The target is alpha-amylase/trypsin inhibitor CM1 from wheat (Triticum aestivum).

Target sequence: TGPYCYAGMGLPINPLEGCREYVAQQTCGISISGSAVSTEPGNTPRDRCCKELYDASQHCRCEAVRYFIGRRSDPNSSVLKDLPGCPREPQRDFAKVLVTSGHCNVMTVHNAPYCLGLDI

Starting minibinder sequence: ALSEDDRKLVRFIKVFARIRELEQHPDKAHPKAANAELAQLRKEYRRLHKYLVKRLPGFAEAVAAEQ

Predicted complex (target, then binder):
Amino acid sequence: TGPYCYAGMGLPINPLEGCREYVAQQTCGISISGSAVSTEPGNTPRDRCCKELYDASQHCRCEAVRYFIGRRSDPNSSVLKDLPGCPREPQRDFAKVLVTSGHCNVMTVHNAPYCLGLDI
Amino acid sequence: ALSEDDRKLVRFIKVFARIRELEQHPDKAHPKAANAELAQLRKEYRRLHKYLVKRLPGFAEAVAAEQ
């Protein structure tokens, strides 16, 4: 009954790191990588983020999001970072809906595109 | 970039988590305040659940499985 979706087993060490650009773009309209961000179909920030999420096992996708957003009580536990004019909390809120049909549209442990156990 | 449905879902996730926290870790120092917060959260939970069930396919089933 123990979880087997943790960094280094079932998940990468920094899950969904490729989602940072998409989340910053969608939350605050900014680019972490500067103007060199690809807009080519198949390689946009959205495409790279959603591929990482899809590549995770269906039953681990919500845990990947949980690692990505980190705990509210521990800012250092998060792959997300504060950015100029773009605090972490709005980014964490956007990340909670990454799996939904309006974004990456991937099935999760709930056999539906939702993650419900994300806040501490 | 959050649609209205996204904002409601984000709020639902937060309300759901806070309700579970209050139920699992009752605040014995401030029980009246905790009960008042819980009552308000449960009201908000019911409103959000009703809205999201109608708009998000599979949502009702996902919530039931979490409970």

All structures and outcomes described here are computed predictions, plausible but not confirmed by measurement.

The first variant carries the binder mutation A33E, and predicted binding is unchanged. Position 33 lies in the second helix, where neither alanine nor glutamate makes a lasting contact with the target, so the added charge has no evident partner. The starting design remains the parent sequence.

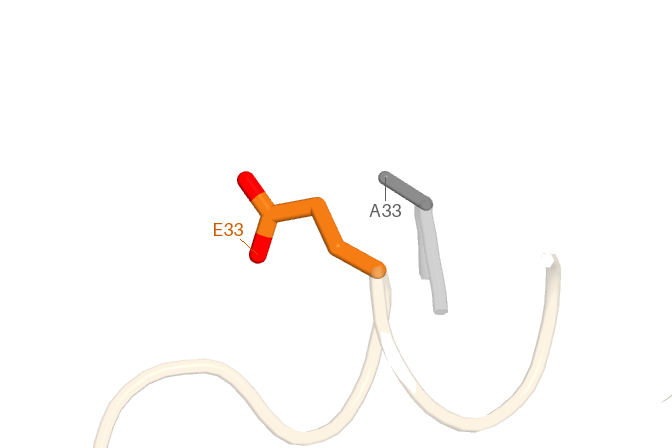
A33E is shown with the old side chain in gray and the new one in orange; target residues, blue in close-ups, are too distant to appear here. These views use one predicted model apiece and draw its polar contacts as dashes; the discussion ignores those that don't recur across predictions.

With L56I, in the loop before the binder's third helix, the modelled interface deteriorates sharply. Isoleucine rests against target Y114 as leucine does, but the neighbouring binder residue P57 loses its backbone hydrogen bond to that tyrosine, and binder E66 parts from target H110. Branching close to the backbone may distort the loop, at a cost that new contacts along the first helix do not offset. The mutation is discarded.

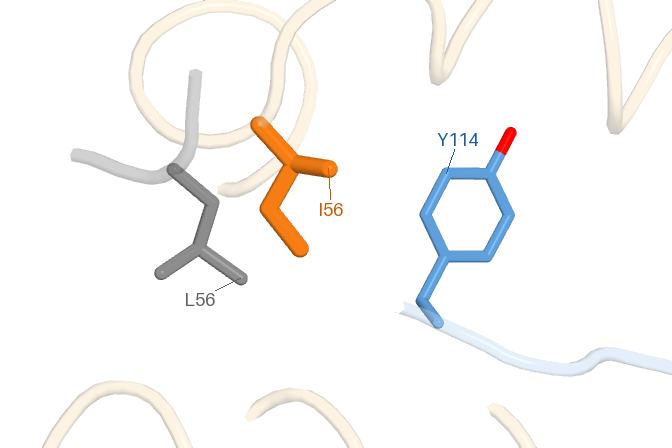
L56I is shown with target Y114.

L56M, at the same position, is predicted to be slightly harmful. Methionine keeps the contact with target Y114 and adds a backbone hydrogen bond to it, but binder F59 no longer lies against the tyrosine. The longer, more flexible side chain may organize this hydrophobic cluster less well. Leucine is retained.

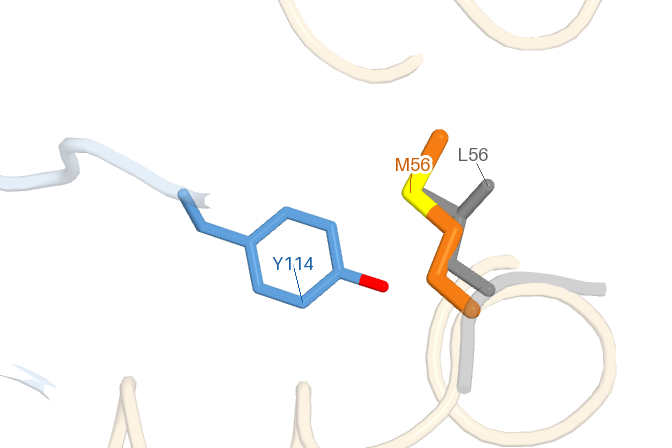
L56M is shown beside target Y114.

Predicted binding is improved by F16R, in the binder's first helix. Phenylalanine only grazes target L116, whereas arginine lies against it and donates a hydrogen bond to its backbone. Binder I13 also gains contact with target L118, although that contact appears in the earlier variants too. Arginine probably suits the site because its aliphatic stem can cover a leucine while its polar tip reaches the main chain. This variant becomes the parent sequence.

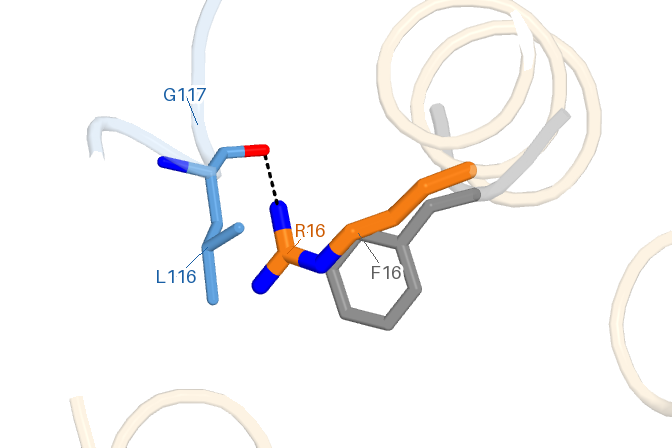
F16R is shown with target L116 and G117.

A29E, in the loop between the binder's first two helices, leaves predicted binding unchanged. Neither residue holds a contact with the target, and the shifts elsewhere in the interface have no apparent net effect. The mutation is not carried forward.

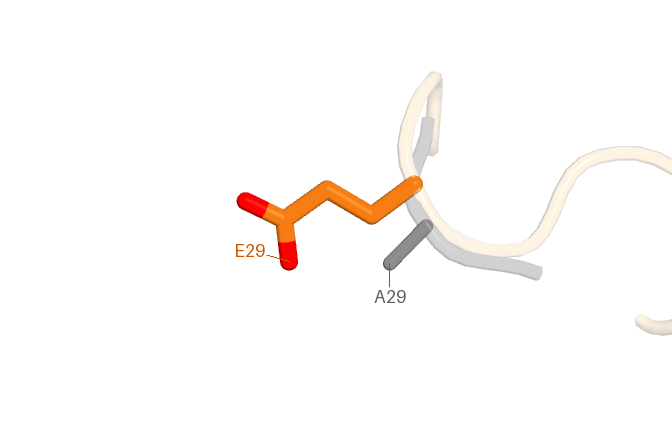
A29E is shown, with no target residue near enough to draw.

At the binder's C-terminus, Q67S is predicted to be harmless but brings no gain. Glutamine and serine both lack a steady partner on the target. Nearby, binder E66 gains a hydrogen bond to target H110 while binder A62 loses contact with it, and binder I13 leaves target K96 and L118. The parent sequence keeps Q67.

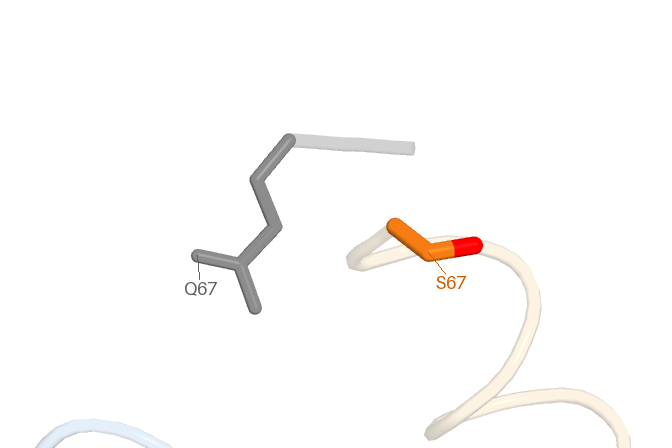
Q67S is shown with the old binder superimposed on the new pose and no target residue within drawing range.

The modelled interface deteriorates with D6V, near the start of the binder's first helix. Aspartate touches target V97 and forms a hydrogen bond to target H103; valine keeps only the V97 contact. The hydrogen bonds from binder A1 to target Q26 and from binder R16 to target L116 also disappear. A nonpolar, β-branched residue may fit this partly polar site poorly, and valine is generally unfavorable in helices. The mutation is rejected.

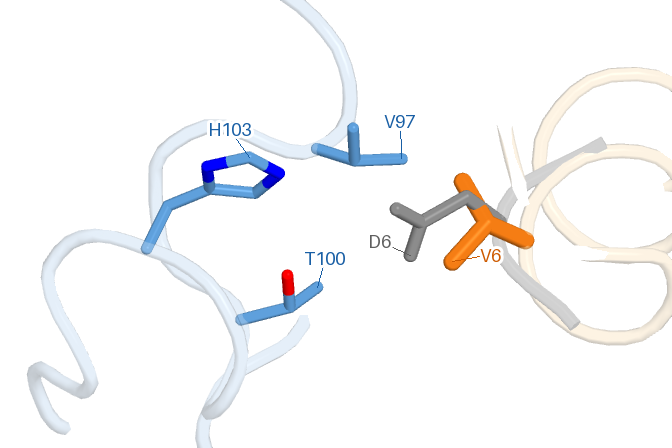
D6V is shown with target V97, T100 and H103.

R46E reverses a charge in the binder's second helix, and predicted binding stays about the same. Neither side chain engages the target, which probably explains why so large a chemical change is tolerated. The parent sequence stands.

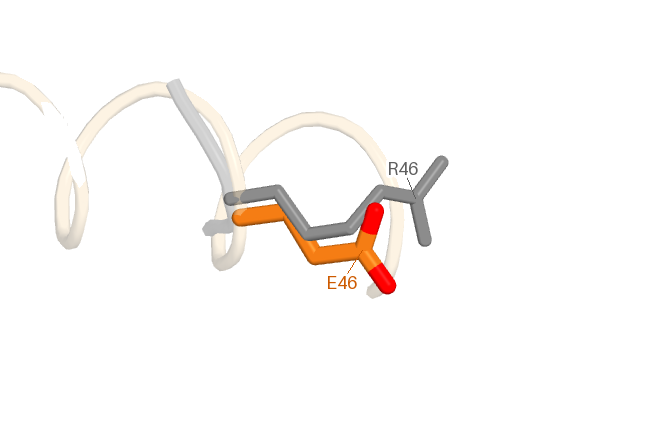
R46E is shown, with no target residue close enough to include.

In the binder's third helix, V63W is predicted to be neutral. Tryptophan sits against target L116 just as valine does. Binder R20 gains a salt bridge with target D119, but binder L9 loses its contacts with target V97 and Y114. The larger ring appears to redistribute contacts without improving the overall fit, and valine is kept.

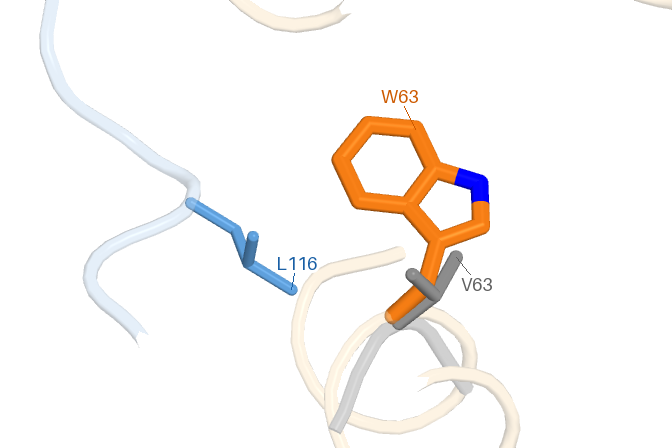
V63W is shown against target L116.

A33E is tested again, now in the parent sequence containing R16, and the modelled interface neither improves nor deteriorates. As before, neither alanine nor glutamate has a stable contact with the target. The mutation is again left out.

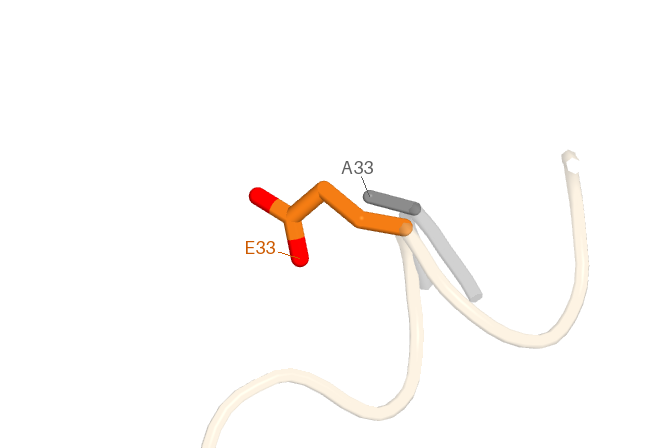
A33E is shown in this later variant, with no target residue near enough to appear.

Predicted binding is unchanged by P57S, in the loop before the binder's third helix. Serine preserves the backbone hydrogen bond that proline makes to target Y114, which suggests that this interaction depends on main-chain placement and does not require the proline ring. The parent sequence retains P57.

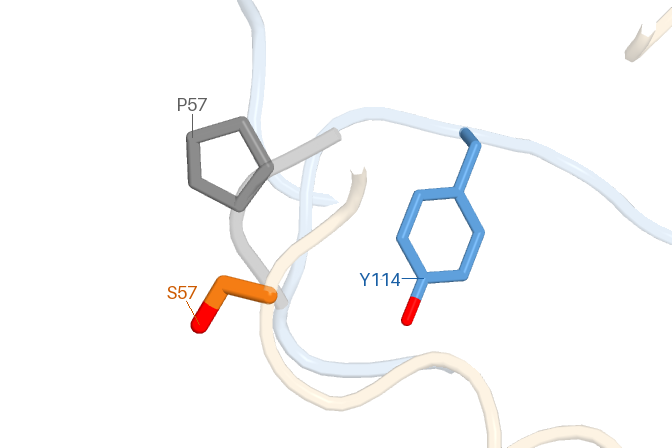
P57S is shown with target Y114.

D6N, in the binder's first helix, is predicted to be slightly helpful. Asparagine stays against target V97 but gives up the hydrogen bond to target H103. Valine loses that bond too, so its loss alone cannot explain the D6V result. The position may instead prefer a polar side chain shaped like aspartate, with no need for a charge, although the contacts do not show why the amide does better. N6 joins R16 in the parent sequence.

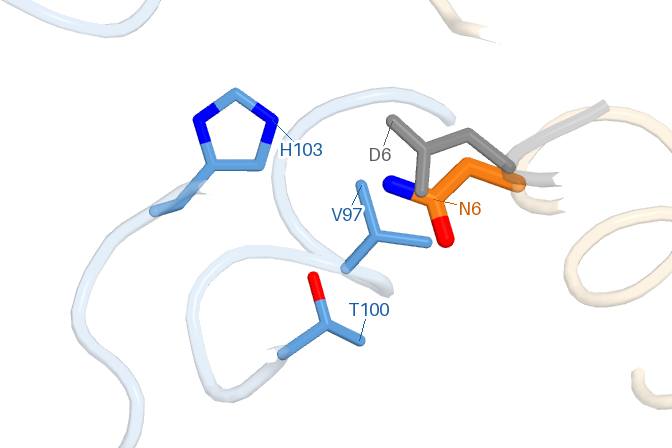
D6N is shown with target V97, T100 and H103.

The modelled interface improves slightly with E66Y, in the binder's C-terminal loop. Glutamate contacts target H110 and L116; tyrosine keeps both and extends to target G117. An aromatic ring plausibly covers this patch better than a carboxylate does. The gain comes even though binder I13 loses contact with target K96 and binder R16 loses its hydrogen bond to the backbone of target L116. Y66 is carried forward.

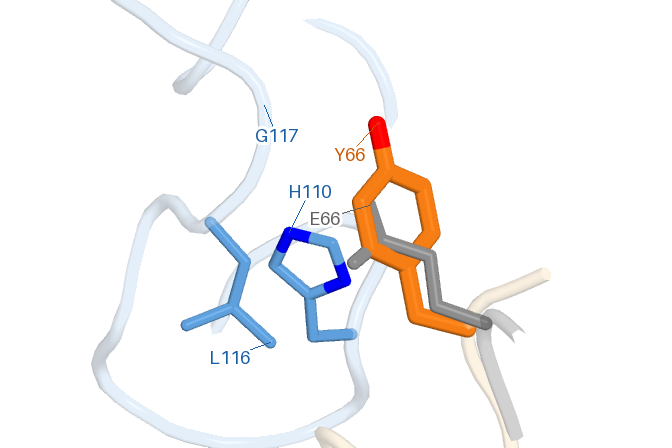
E66Y is shown with target H110, L116 and G117.

With R16Q, in the binder's first helix, predicted binding is slightly reduced. In the current parent sequence, arginine only brushes target L116 and G117, whereas glutamine forms a hydrogen bond to the G117 backbone. However, binder L9 separates from target Y114, and the salt bridge between binder E21 and target R72 is lost. These more distant losses may outweigh the local bond, and arginine is retained.

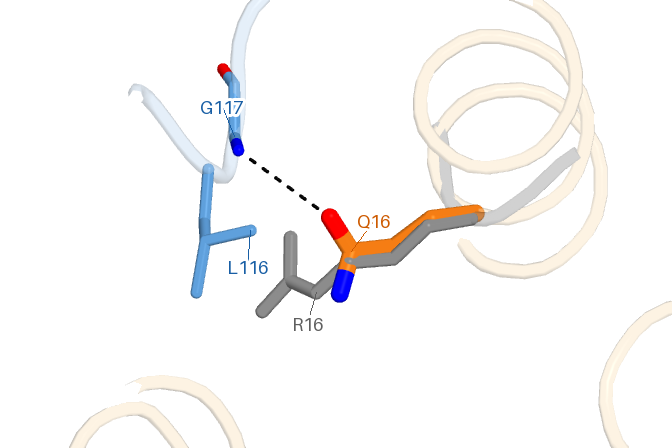
R16Q is shown with target L116 and G117.

The best design combines F16R, D6N and E66Y. Its predicted binding is greatly improved over that of the starting design, and its interface is modelled with confidence.

Final sequence: ALSEDNRKLVRFIKVRARIRELEQHPDKAHPKAANAELAQLRKEYRRLHKYLVKRLPGFAEAVAAYQ

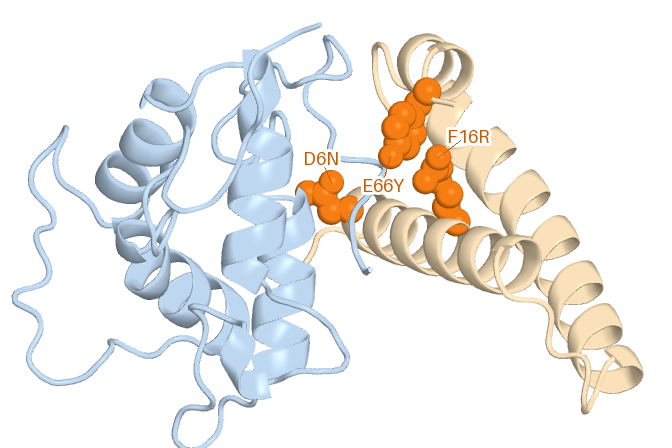
The whole final complex is shown with the target in pale blue, the binder in pale orange, and the side chains introduced by D6N, F16R and E66Y as orange spheres.

The predictions favor a binder that covers the target's helical segment around D93 to V97 and its loop from H110 to D119, largely with nonpolar side chains. On the helical segment, binder L2 meets target F94, binder N6 meets target V97, and binder V10 meets target D93 and K96. On the loop, binder L9, L56 and F59 gather around target Y114, supported by a backbone hydrogen bond from binder position 57, where proline or serine serves. Binder V63, I13 and A17 contact target L116, L118 and D119, respectively. Salt bridges link binder K14 to target D93 and binder E21 to target R72.

Among the binder residues compared, the predictions favor a small, neutral, polar side chain at position 6, arginine over phenylalanine or glutamine at 16, leucine at 56 and the aromatic tyrosine at 66. They disfavor valine at 6 and, most strongly, isoleucine at 56, where methionine also carries a slight cost. Extra bulk at 63 offers no predicted benefit, nor do the mutations at 29, 33, 46 and 67, which lack lasting contact with the target.